# Side-chain swaps in a minibinder for an Hsp20 family protein

The target is an Hsp20/alpha crystallin family protein from a Verrucomicrobiota bacterium.

Target sequence: MNESQHSIKKTSAGNMDVATGSSWEPCSDVYVSENKMVINIELAGIRREDLEIAIDGHQLVVSGERPDCGRPVGCSFLVMEIRYGHFCCTFQLPEDYDLGEAVAAYQNGFLKIEVPQVSQSNTKRQILPVAEEK

Starting binder: NSMEKIIKILQEAVKTMSPFEAYMLKVALRPILSEMSKQPKSEENKKYKKELLVIFKKAKEKAKGMKLLKIQ

Co-folded model of the target and the binder:
Amino acid sequence: MNESQHSIKKTSAGNMDVATGSSWEPCSDVYVSENKMVINIELAGIRREDLEIAIDGHQLVVSGERPDCGRPVGCSFLVMEIRYGHFCCTFQLPEDYDLGEAVAAYQNGFLKIEVPQVSQSNTKRQILPVAEEK
Amino acid sequence: NSMEKIIKILQEAVKTMSPFEAYMLKVALRPILSEMSKQPKSEENKKYKKELLVIFKKAKEKAKGMKLLKIQ
Repeated sequence: MNESQHSIKKTSAGNMDVATGSSWEPCSDVYVSENKMVINIELAGIRREDLEIAIDGHQLVVSGERPDCGRPVGCSFLVMEIRYGHFCCTFQLPEDYDLGEAVAAYQNGFLKIEVPQVSQSNTKRQILPVAEEK
Repeated sequence: NSMEKIIKILQEAVKTMSPFEAYMLKVALRPILSEMSKQPKSEENKKYKKELLVIFKKAKEKAKGMKLLKIQ
């Protein structure tokens, strides 16, 4: 059984009880395709320069702020579901993915992070070809 | 009071935090400091904001050990 672990752990790191501060957690999908892990995060309405991706070992942190600057003074909300302000989420990746080689792009309101699998080539020992003994 | 206790814990903890821990503290403190800037100014809140800003600056410096991924 291969337990190099294709599992990934997502954690919201934005909630603190220290004061009245708060942050929100964006929705995300994570999938594995052909030797890479793809993390796709819905972050519409955010400028690329307001996004930050930080890496430490096998942990990836996505943080930033969705600005709330389009509301007139004195408006009355009838529906209010969009989250604004500071956001953060953390992903801990399995050891067989190389965050040092990750690439990220922000398009159409989605942040896509692709993390290649570590080149763990030939973990199996090859049989020495000492003559084909049959 | 609980805010004073939390600040004392953070003041000591930030001295030995890893870059990752410091980065997470920096990220967590941003919304707190932003909200405190919007509150009515009492002498108590000014004191706490000042102390949290010192902690934030120390966390930010230690967080420089994190690698930032370029976004295309």

All structures and binding changes here are computed rather than measured, with each change reflecting how a structure prediction model rates the variant's interface.

## The binder's second helix

Step 1. What happens when the binder takes Met24 to Arg, Arg30 to Gln and Glu35 to Met? The old side chains rest against the target's Ala13 and Val61, His86, and Thr20, respectively.

Result: The variant scores below its parent, the starting design. Gln30 and Met35 keep their partners, but Arg24 only grazes the target's Val61 and Thr90. A charge may suit this nonpolar spot poorly, though the three swaps cannot be separated.

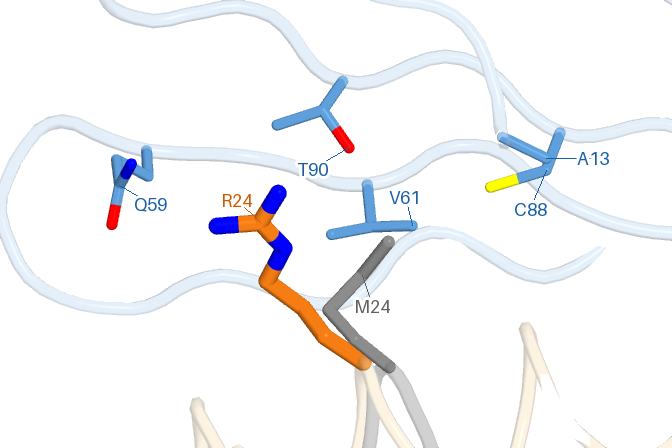
Met24 to Arg near target Ala13, Val61 and Thr90, with the old side chain gray, the new one orange and target residues blue. Only one of the repeated predictions is pictured each time, with dashes for its possible hydrogen bonds; a bond that most other predictions lack is treated as absent in the text.

Step 2. How do Phe20 to Lys and Lys70 to Val affect the binder? Phe20 lies on the target's Gln59, Val61 and Thr90, while Lys70 just brushes its Ala104.

Result: Predicted affinity decreases. Lys20 forms a salt bridge with target Asp56 and a hydrogen bond with Gln59, and Val70 remains peripheral. The new polar bonds probably fail to repay the loss of a ring covering target Val61.

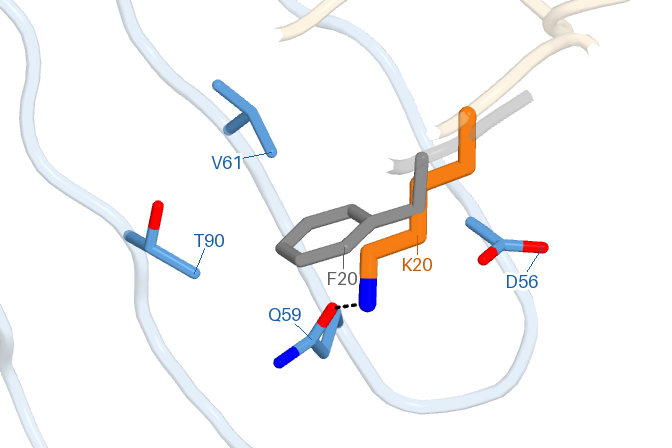
Phe20 to Lys beside target Asp56, Gln59, Val61 and Thr90.

Step 3. What follows from Met3 to Val and Tyr23 to Met? Binder Met3, in the first helix, has no lasting target contact. Tyr23 packs against the target's Glu52, Ala54 and Val61 and hydrogen-bonds to its Glu52 and Ser63.

Result: This pair is expected to reduce affinity sharply. Val3 stays off the interface, and Met23 retains only target Val61. Position 23 is the likely cause, since a flexible chain cannot cover a strand surface as a broad ring does.

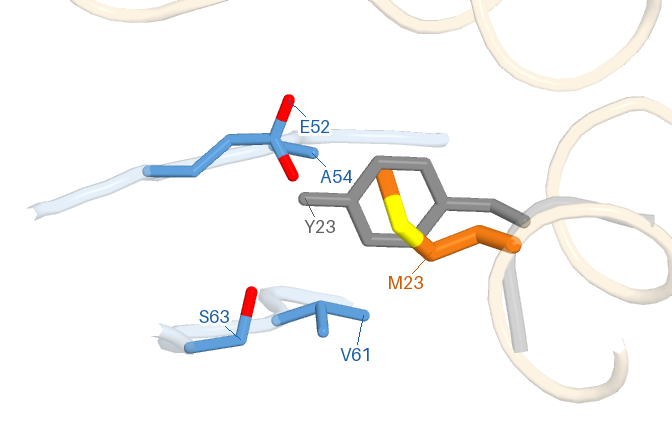
Tyr23 to Met against target Glu52, Ala54, Val61 and Ser63.

## The C-terminal tail and the helix

Step 4. How does the binder respond to Lys26 to Tyr and Gln72 to Met? Helix residue Lys26 makes a salt bridge with target Glu52. Gln72 ends the tail and forms backbone hydrogen bonds with target Ala104 and Tyr106.

Result: It scores far below the parent. Met72 preserves those backbone bonds and adds packing on target Ala105, whereas Tyr26 finds no stable partner. The missing salt bridge is the more plausible culprit, although neither swap is tested alone.

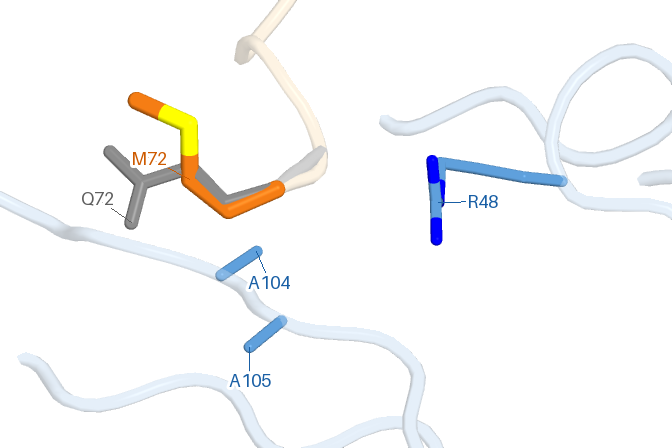
Gln72 to Met near target Arg48, Ala104 and Ala105.

Step 5. What do Ser34 to Gln and Leu69 to Phe do? Helix residue Ser34 skims target His86. In the tail, Leu69 bonds to the backbone of target Ile53 and nestles among its Ile53, Ile55, Ala102 and Ala104.

Result: Predicted affinity decreases steeply. Gln34 gains a hydrogen bond to target His86. Phe69 keeps its backbone bond but loses target Ala104, and binder Gln72 loses its bond to target Tyr106. The ring may be too bulky for this hydrophobic pocket.

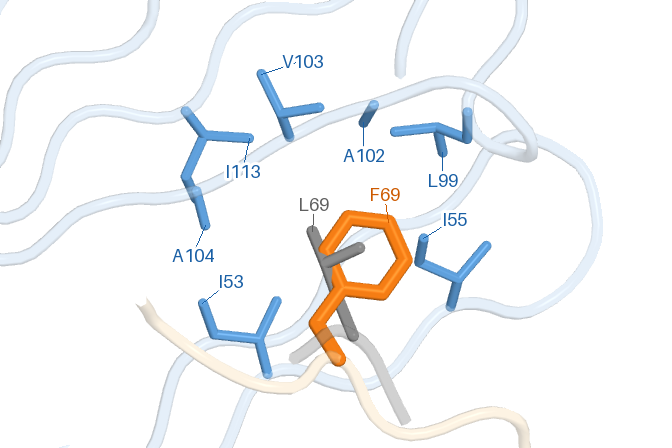
Leu69 to Phe among target Ile53, Ile55, Ala102 and Ala104.

Step 6. What if the tail takes Lys67 to Glu and Gln72 to Glu? Lys67 pairs its backbone with target Ile55 and also bonds to the backbone of target Gly100. Gln72 holds the backbone of target Ala104 and Tyr106.

Result: The swaps are expected to reduce affinity. Glu67 keeps target Ile55 but loses Gly100. Glu72 keeps its bonds and adds contacts with target Arg48 and Ala105. These changes do not clearly explain the drop, but added negative charge may be unwelcome near an acidic target surface.

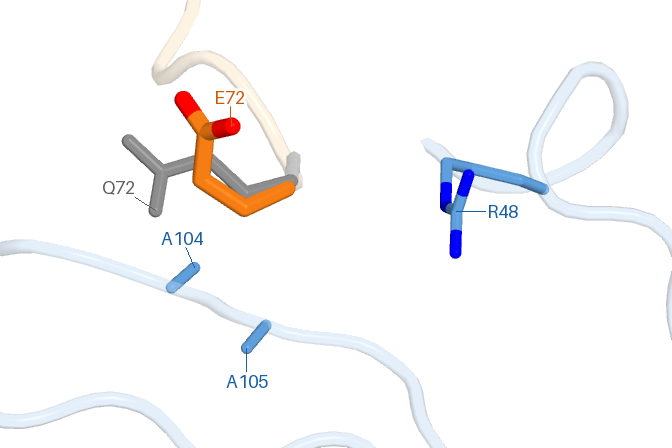
Gln72 to Glu near target Arg48, Ala104 and Ala105.

Step 7. Where do Tyr23 to Phe, Met66 to Ala and Leu69 to Val leave the design? Tyr23 covers target Glu52, Ala54 and Val61, with hydrogen bonds to Glu52 and Ser63. Met66 lies on target Ala54, Ile55 and Asp56, and Leu69 occupies the pocket by target Ile53 and Ile55.

Result: This variant scores above the parent and replaces it, carrying all three swaps forward. Phe23 keeps the packing without the hydrogen bonds, so the hydroxyl appears dispensable. Val69 stays in the pocket, trading target Ala104 for Val103. Ala66 leaves the interface, while binder Phe20 now reaches target Ala54 and Ile55. Shortening residue 66 may make room for that ring.

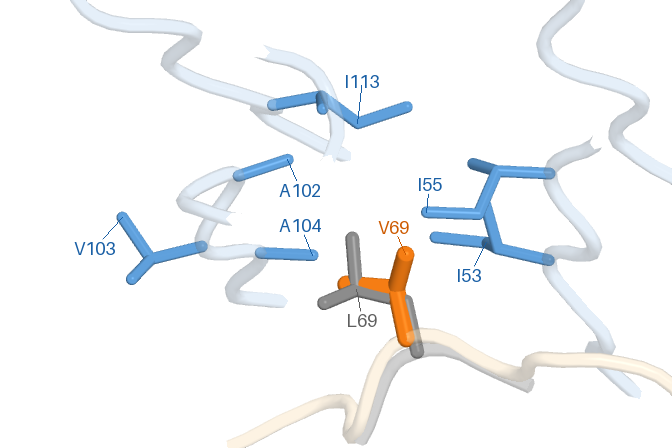
Leu69 to Val among target Ile53, Ile55, Ala102, Val103 and Ala104.

Step 8. What happens on reversing two of those swaps, with Ala66 to Met and Val69 to Leu? Binder Ala66 has no regular partner, and Val69 packs on target Ile53, Ile55, Ala102 and Val103.

Result: Predicted affinity decreases. Met66 touches target Asp56, Leu69 exchanges target Ile55 for Ala104, and binder Phe20 loses target Ala54 and Ile55. Because Phe23 is unchanged, at least one of the smaller tail residues helps, plausibly by letting helix and tail fit together on the target.

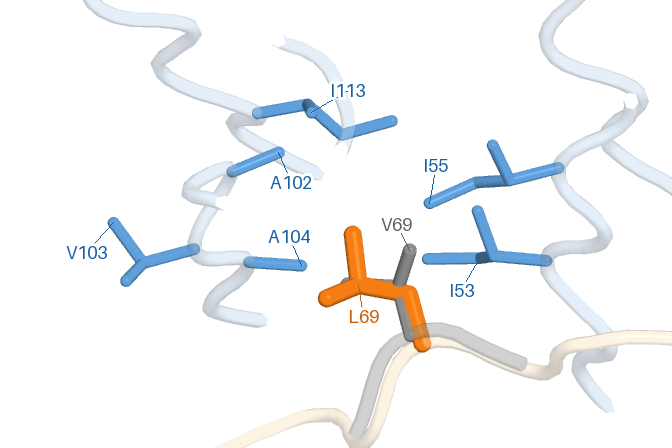
Val69 to Leu among target Ile53, Ile55, Val103 and Ala104.

## The helix face and the tail's tip

Step 9. How does the binder fare with Phe23 to Ala, Ile32 to Leu and Gln72 to Thr? Phe23 covers target Glu52, Ala54 and Val61, and Ile32 has no lasting contact in this parent. Gln72 bonds to target Ala104 and Tyr106 and touches Ala105.

Result: It scores far below the parent. Ala23 scarcely reaches target Ala54, and Leu32 only grazes target Ala19 and Gly21. Thr72 keeps the backbone pairing and adds a bond to target Ala104. Removing the ring probably dominates, echoing step 3.

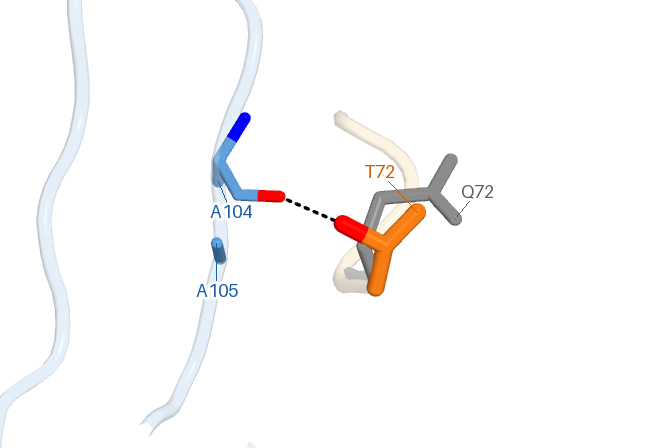
Gln72 to Thr beside target Ala104 and Ala105.

Step 10. What is the effect of Ala28 to Glu, Lys70 to Arg and Ile71 to Leu? Ala28 and Lys70 lightly touch target Val18 and Ala104, respectively. Ile71 sits among the target's Arg48, Leu51, Ile53, Ala105 and Tyr106.

Result: Predicted affinity is essentially unchanged, and the parent stays. Glu28 bonds to the backbone of target Asn15 and packs on Met16, while Arg70 remains marginal. Leu71 exchanges target Ile53 for Ala104, suggesting that this second pocket accepts another branched hydrophobic residue.

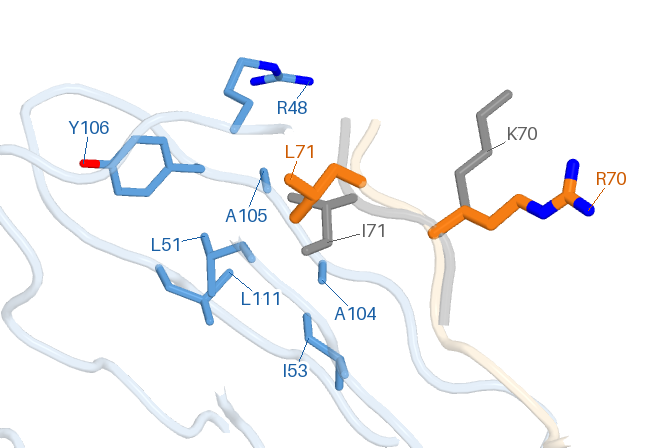
Ile71 to Leu and Lys70 to Arg near target Arg48, Leu51, Ile53, Ala104 and Tyr106.

Step 11. What comes of Phe20 to Asn, Val27 to Met and Val69 to Ile? Phe20 now spans target Ala54, Ile55, Asp56 and Val61. Val27 rests on target Ser63 and Cys88, and Val69 fills the pocket by target Ile53 and Ile55.

Result: A large decrease in affinity is predicted. The binder cannot be placed reliably, so no new contacts can be read. Losing the ring at 20 is a reasonable suspect, but crowding at 27 or 69 could contribute.

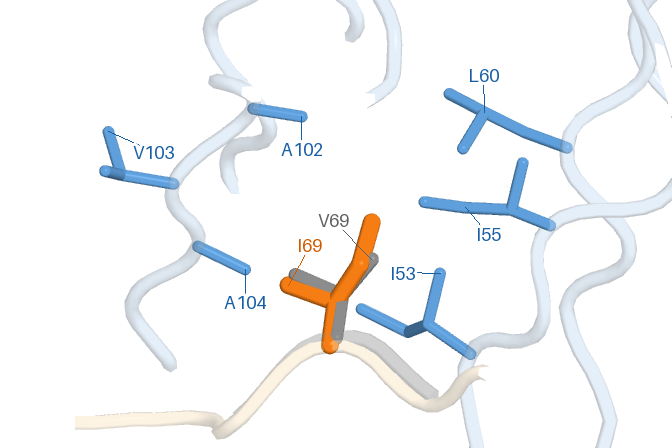
Val69 to Ile near target Ile53, Ile55, Ala102 and Val103.

Step 12. What about Phe20 to His and Phe23 to Arg, again with Val69 to Ile? The two binder rings together cover the target's Glu52, Ala54, Ile55, Asp56 and Val61, while Val69 sits by its Ile53 and Ile55.

Result: The combination is expected to reduce affinity greatly, and its position on the target is again uncertain. Polar replacements for both rings probably dismantle the helix's hydrophobic contact. Ile69 appears only alongside swaps at Phe20, so its own effect remains unknown.

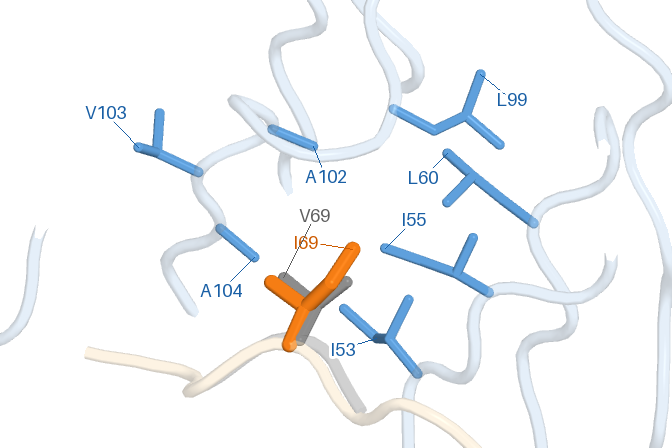
Val69 to Ile near target Ile53, Ile55, Leu60, Leu99 and Val103.

Step 13. How do Ala28 to Lys and Ile71 to Val compare with the parent? Ala28 brushes target Val18, and Ile71 contacts target Arg48, Leu51, Ile53, Ala105 and Tyr106.

Result: The variant scores about level, so neither swap is kept here. Lys28 has no consistent partner, and Val71 retains all of isoleucine's partners. The pocket seems to tolerate a slightly smaller branched side chain.

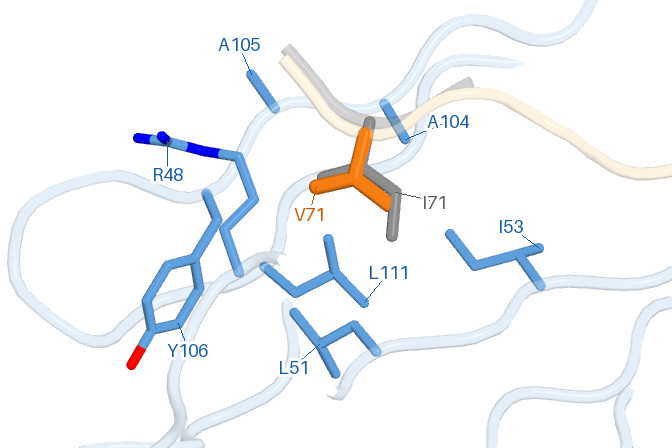
Ile71 to Val among target Arg48, Leu51, Ile53, Ala105 and Tyr106.

Step 14. What happens with Phe23 to Leu, Lys70 to Arg and Ile71 to Met? Phe23 lies across target Glu52, Ala54 and Val61, Lys70 skims target Ala104, and Ile71 fills the pocket by target Leu51 and Ile53.

Result: Predicted affinity decreases markedly. Leu23 keeps only target Ala54, and Arg70 gains a backbone bond to target Ala104. Met71 touches target Arg48, Ala104 and Leu111 but leaves Leu51 and Ile53. Arg70 appears harmless in step 10, so the lost ring, the altered pocket packing or both are likelier causes.

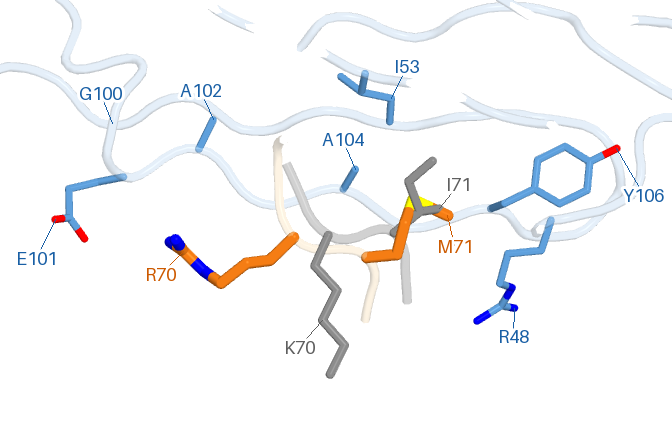
Ile71 to Met and Lys70 to Arg near target Arg48, Ile53, Ala104 and Tyr106.

## The strand surface between helix and tail

Step 15. What do Ala28 to Lys and Leu68 to Arg bring? Helix residue Ala28 grazes target Val18, and tail residue Leu68 packs on target Ala54.

Result: Predicted affinity increases, and the variant becomes the parent with both swaps. Arg68 still packs on target Ala54 and adds a salt bridge to Glu52. Lys28 makes no lasting contact and brings no evident gain in step 13, so the new charge pair is the likely source.

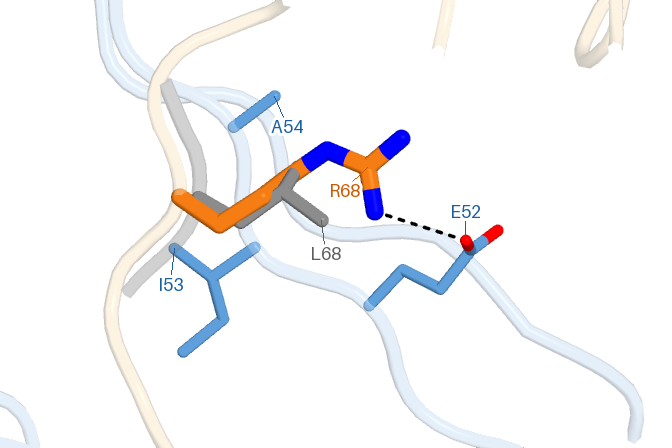
Leu68 to Arg beside target Glu52, Ile53 and Ala54.

Step 16. How does the helix take Phe20 to Tyr, Lys26 to Tyr and Pro31 to Ser? Phe20 covers target Ala54, Ile55, Asp56 and Val61. Lys26 pairs with target Glu52, and Pro31 rests on target Gly21, Ser22 and His86.

Result: The design scores below the parent. Tyr20 keeps its partners and adds target Gln59. Tyr26 packs on and hydrogen-bonds to target Glu52, while Ser31 has only a bond to the backbone of target Ser22. The lost salt bridge, as in step 4, and the lost proline packing are both plausible reasons.

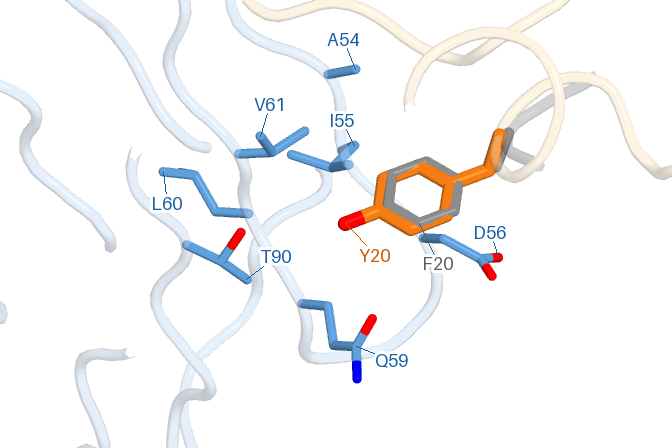
Phe20 to Tyr against target Ala54, Ile55, Asp56, Gln59 and Val61.

Step 17. What changes with Arg68 to Lys and Gln72 to Leu? Arg68 pairs with target Glu52 and packs on Ala54. Gln72 uses its backbone to bond with target Arg48, Ala104 and Tyr106, and it touches Ala105.

Result: Little change in affinity is expected, and the parent is retained. Both new residues reproduce the old contacts. Either positive side chain seems to serve at 68, and position 72 appears to work mainly through its backbone.

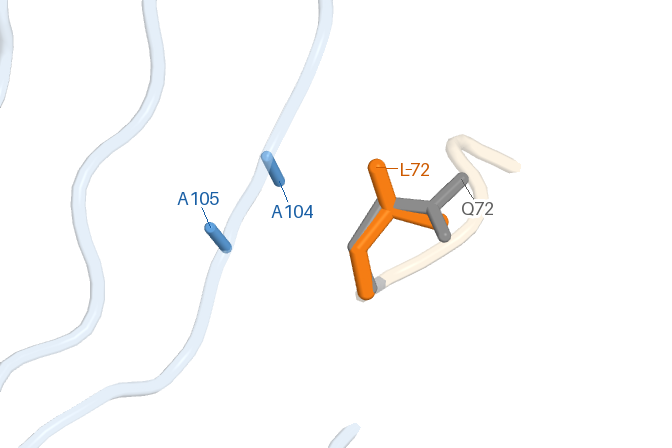
Gln72 to Leu beside target Ala104 and Ala105.

## The interface as a whole

The best design comes from step 15. It carries Tyr23 to Phe, Ala28 to Lys, Met66 to Ala, Leu68 to Arg and Leu69 to Val, and it scores above the start with a confidently predicted interface.

Final binder: NSMEKIIKILQEAVKTMSPFEAFMLKVKLRPILSEMSKQPKSEENKKYKKELLVIFKKAKEKAKGAKRVKIQ

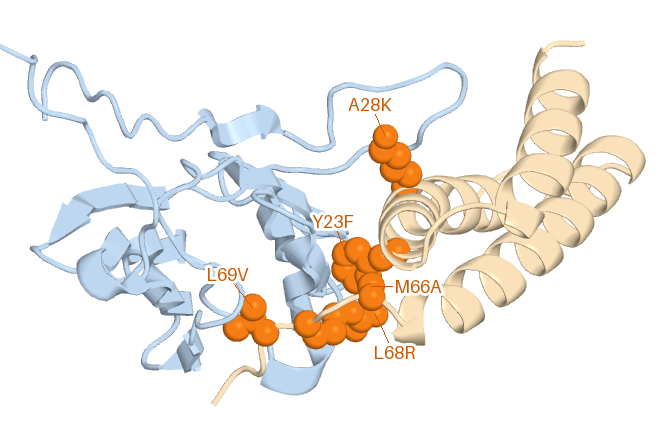
The final complex, with the target pale blue, the binder pale orange and side chains that differ from the start as orange spheres.

On the binder's helix, the predictions favor aromatic rings at 20 and 23 over the target surface around Ala54 and Val61. The best design also keeps Met24, Val27 and Pro31 as supporting nonpolar contacts. Positive side chains are favored at binder positions 26 and 68, where both reach target Glu52.

In the tail, the predictions favor backbone pairing of binder residues 67, 69 and 72 with the target's Ile55, Ile53, and Ala104 and Tyr106, respectively. They prefer the combination of a small Ala66 and a compact Val69, with Ile, Val or Leu at 71 in the pocket by target Leu51. Binder positions 28, 70 and 72 appear to allow some variety.

The lower-scoring variants suggest avoiding nonaromatic residues at 20 or 23, a bulky ring at 69, loss of the charge at 26 and extra acidic residues in the tail. Since every step combines swaps, these preferences remain inferences, best supported where a pattern recurs, as at position 23.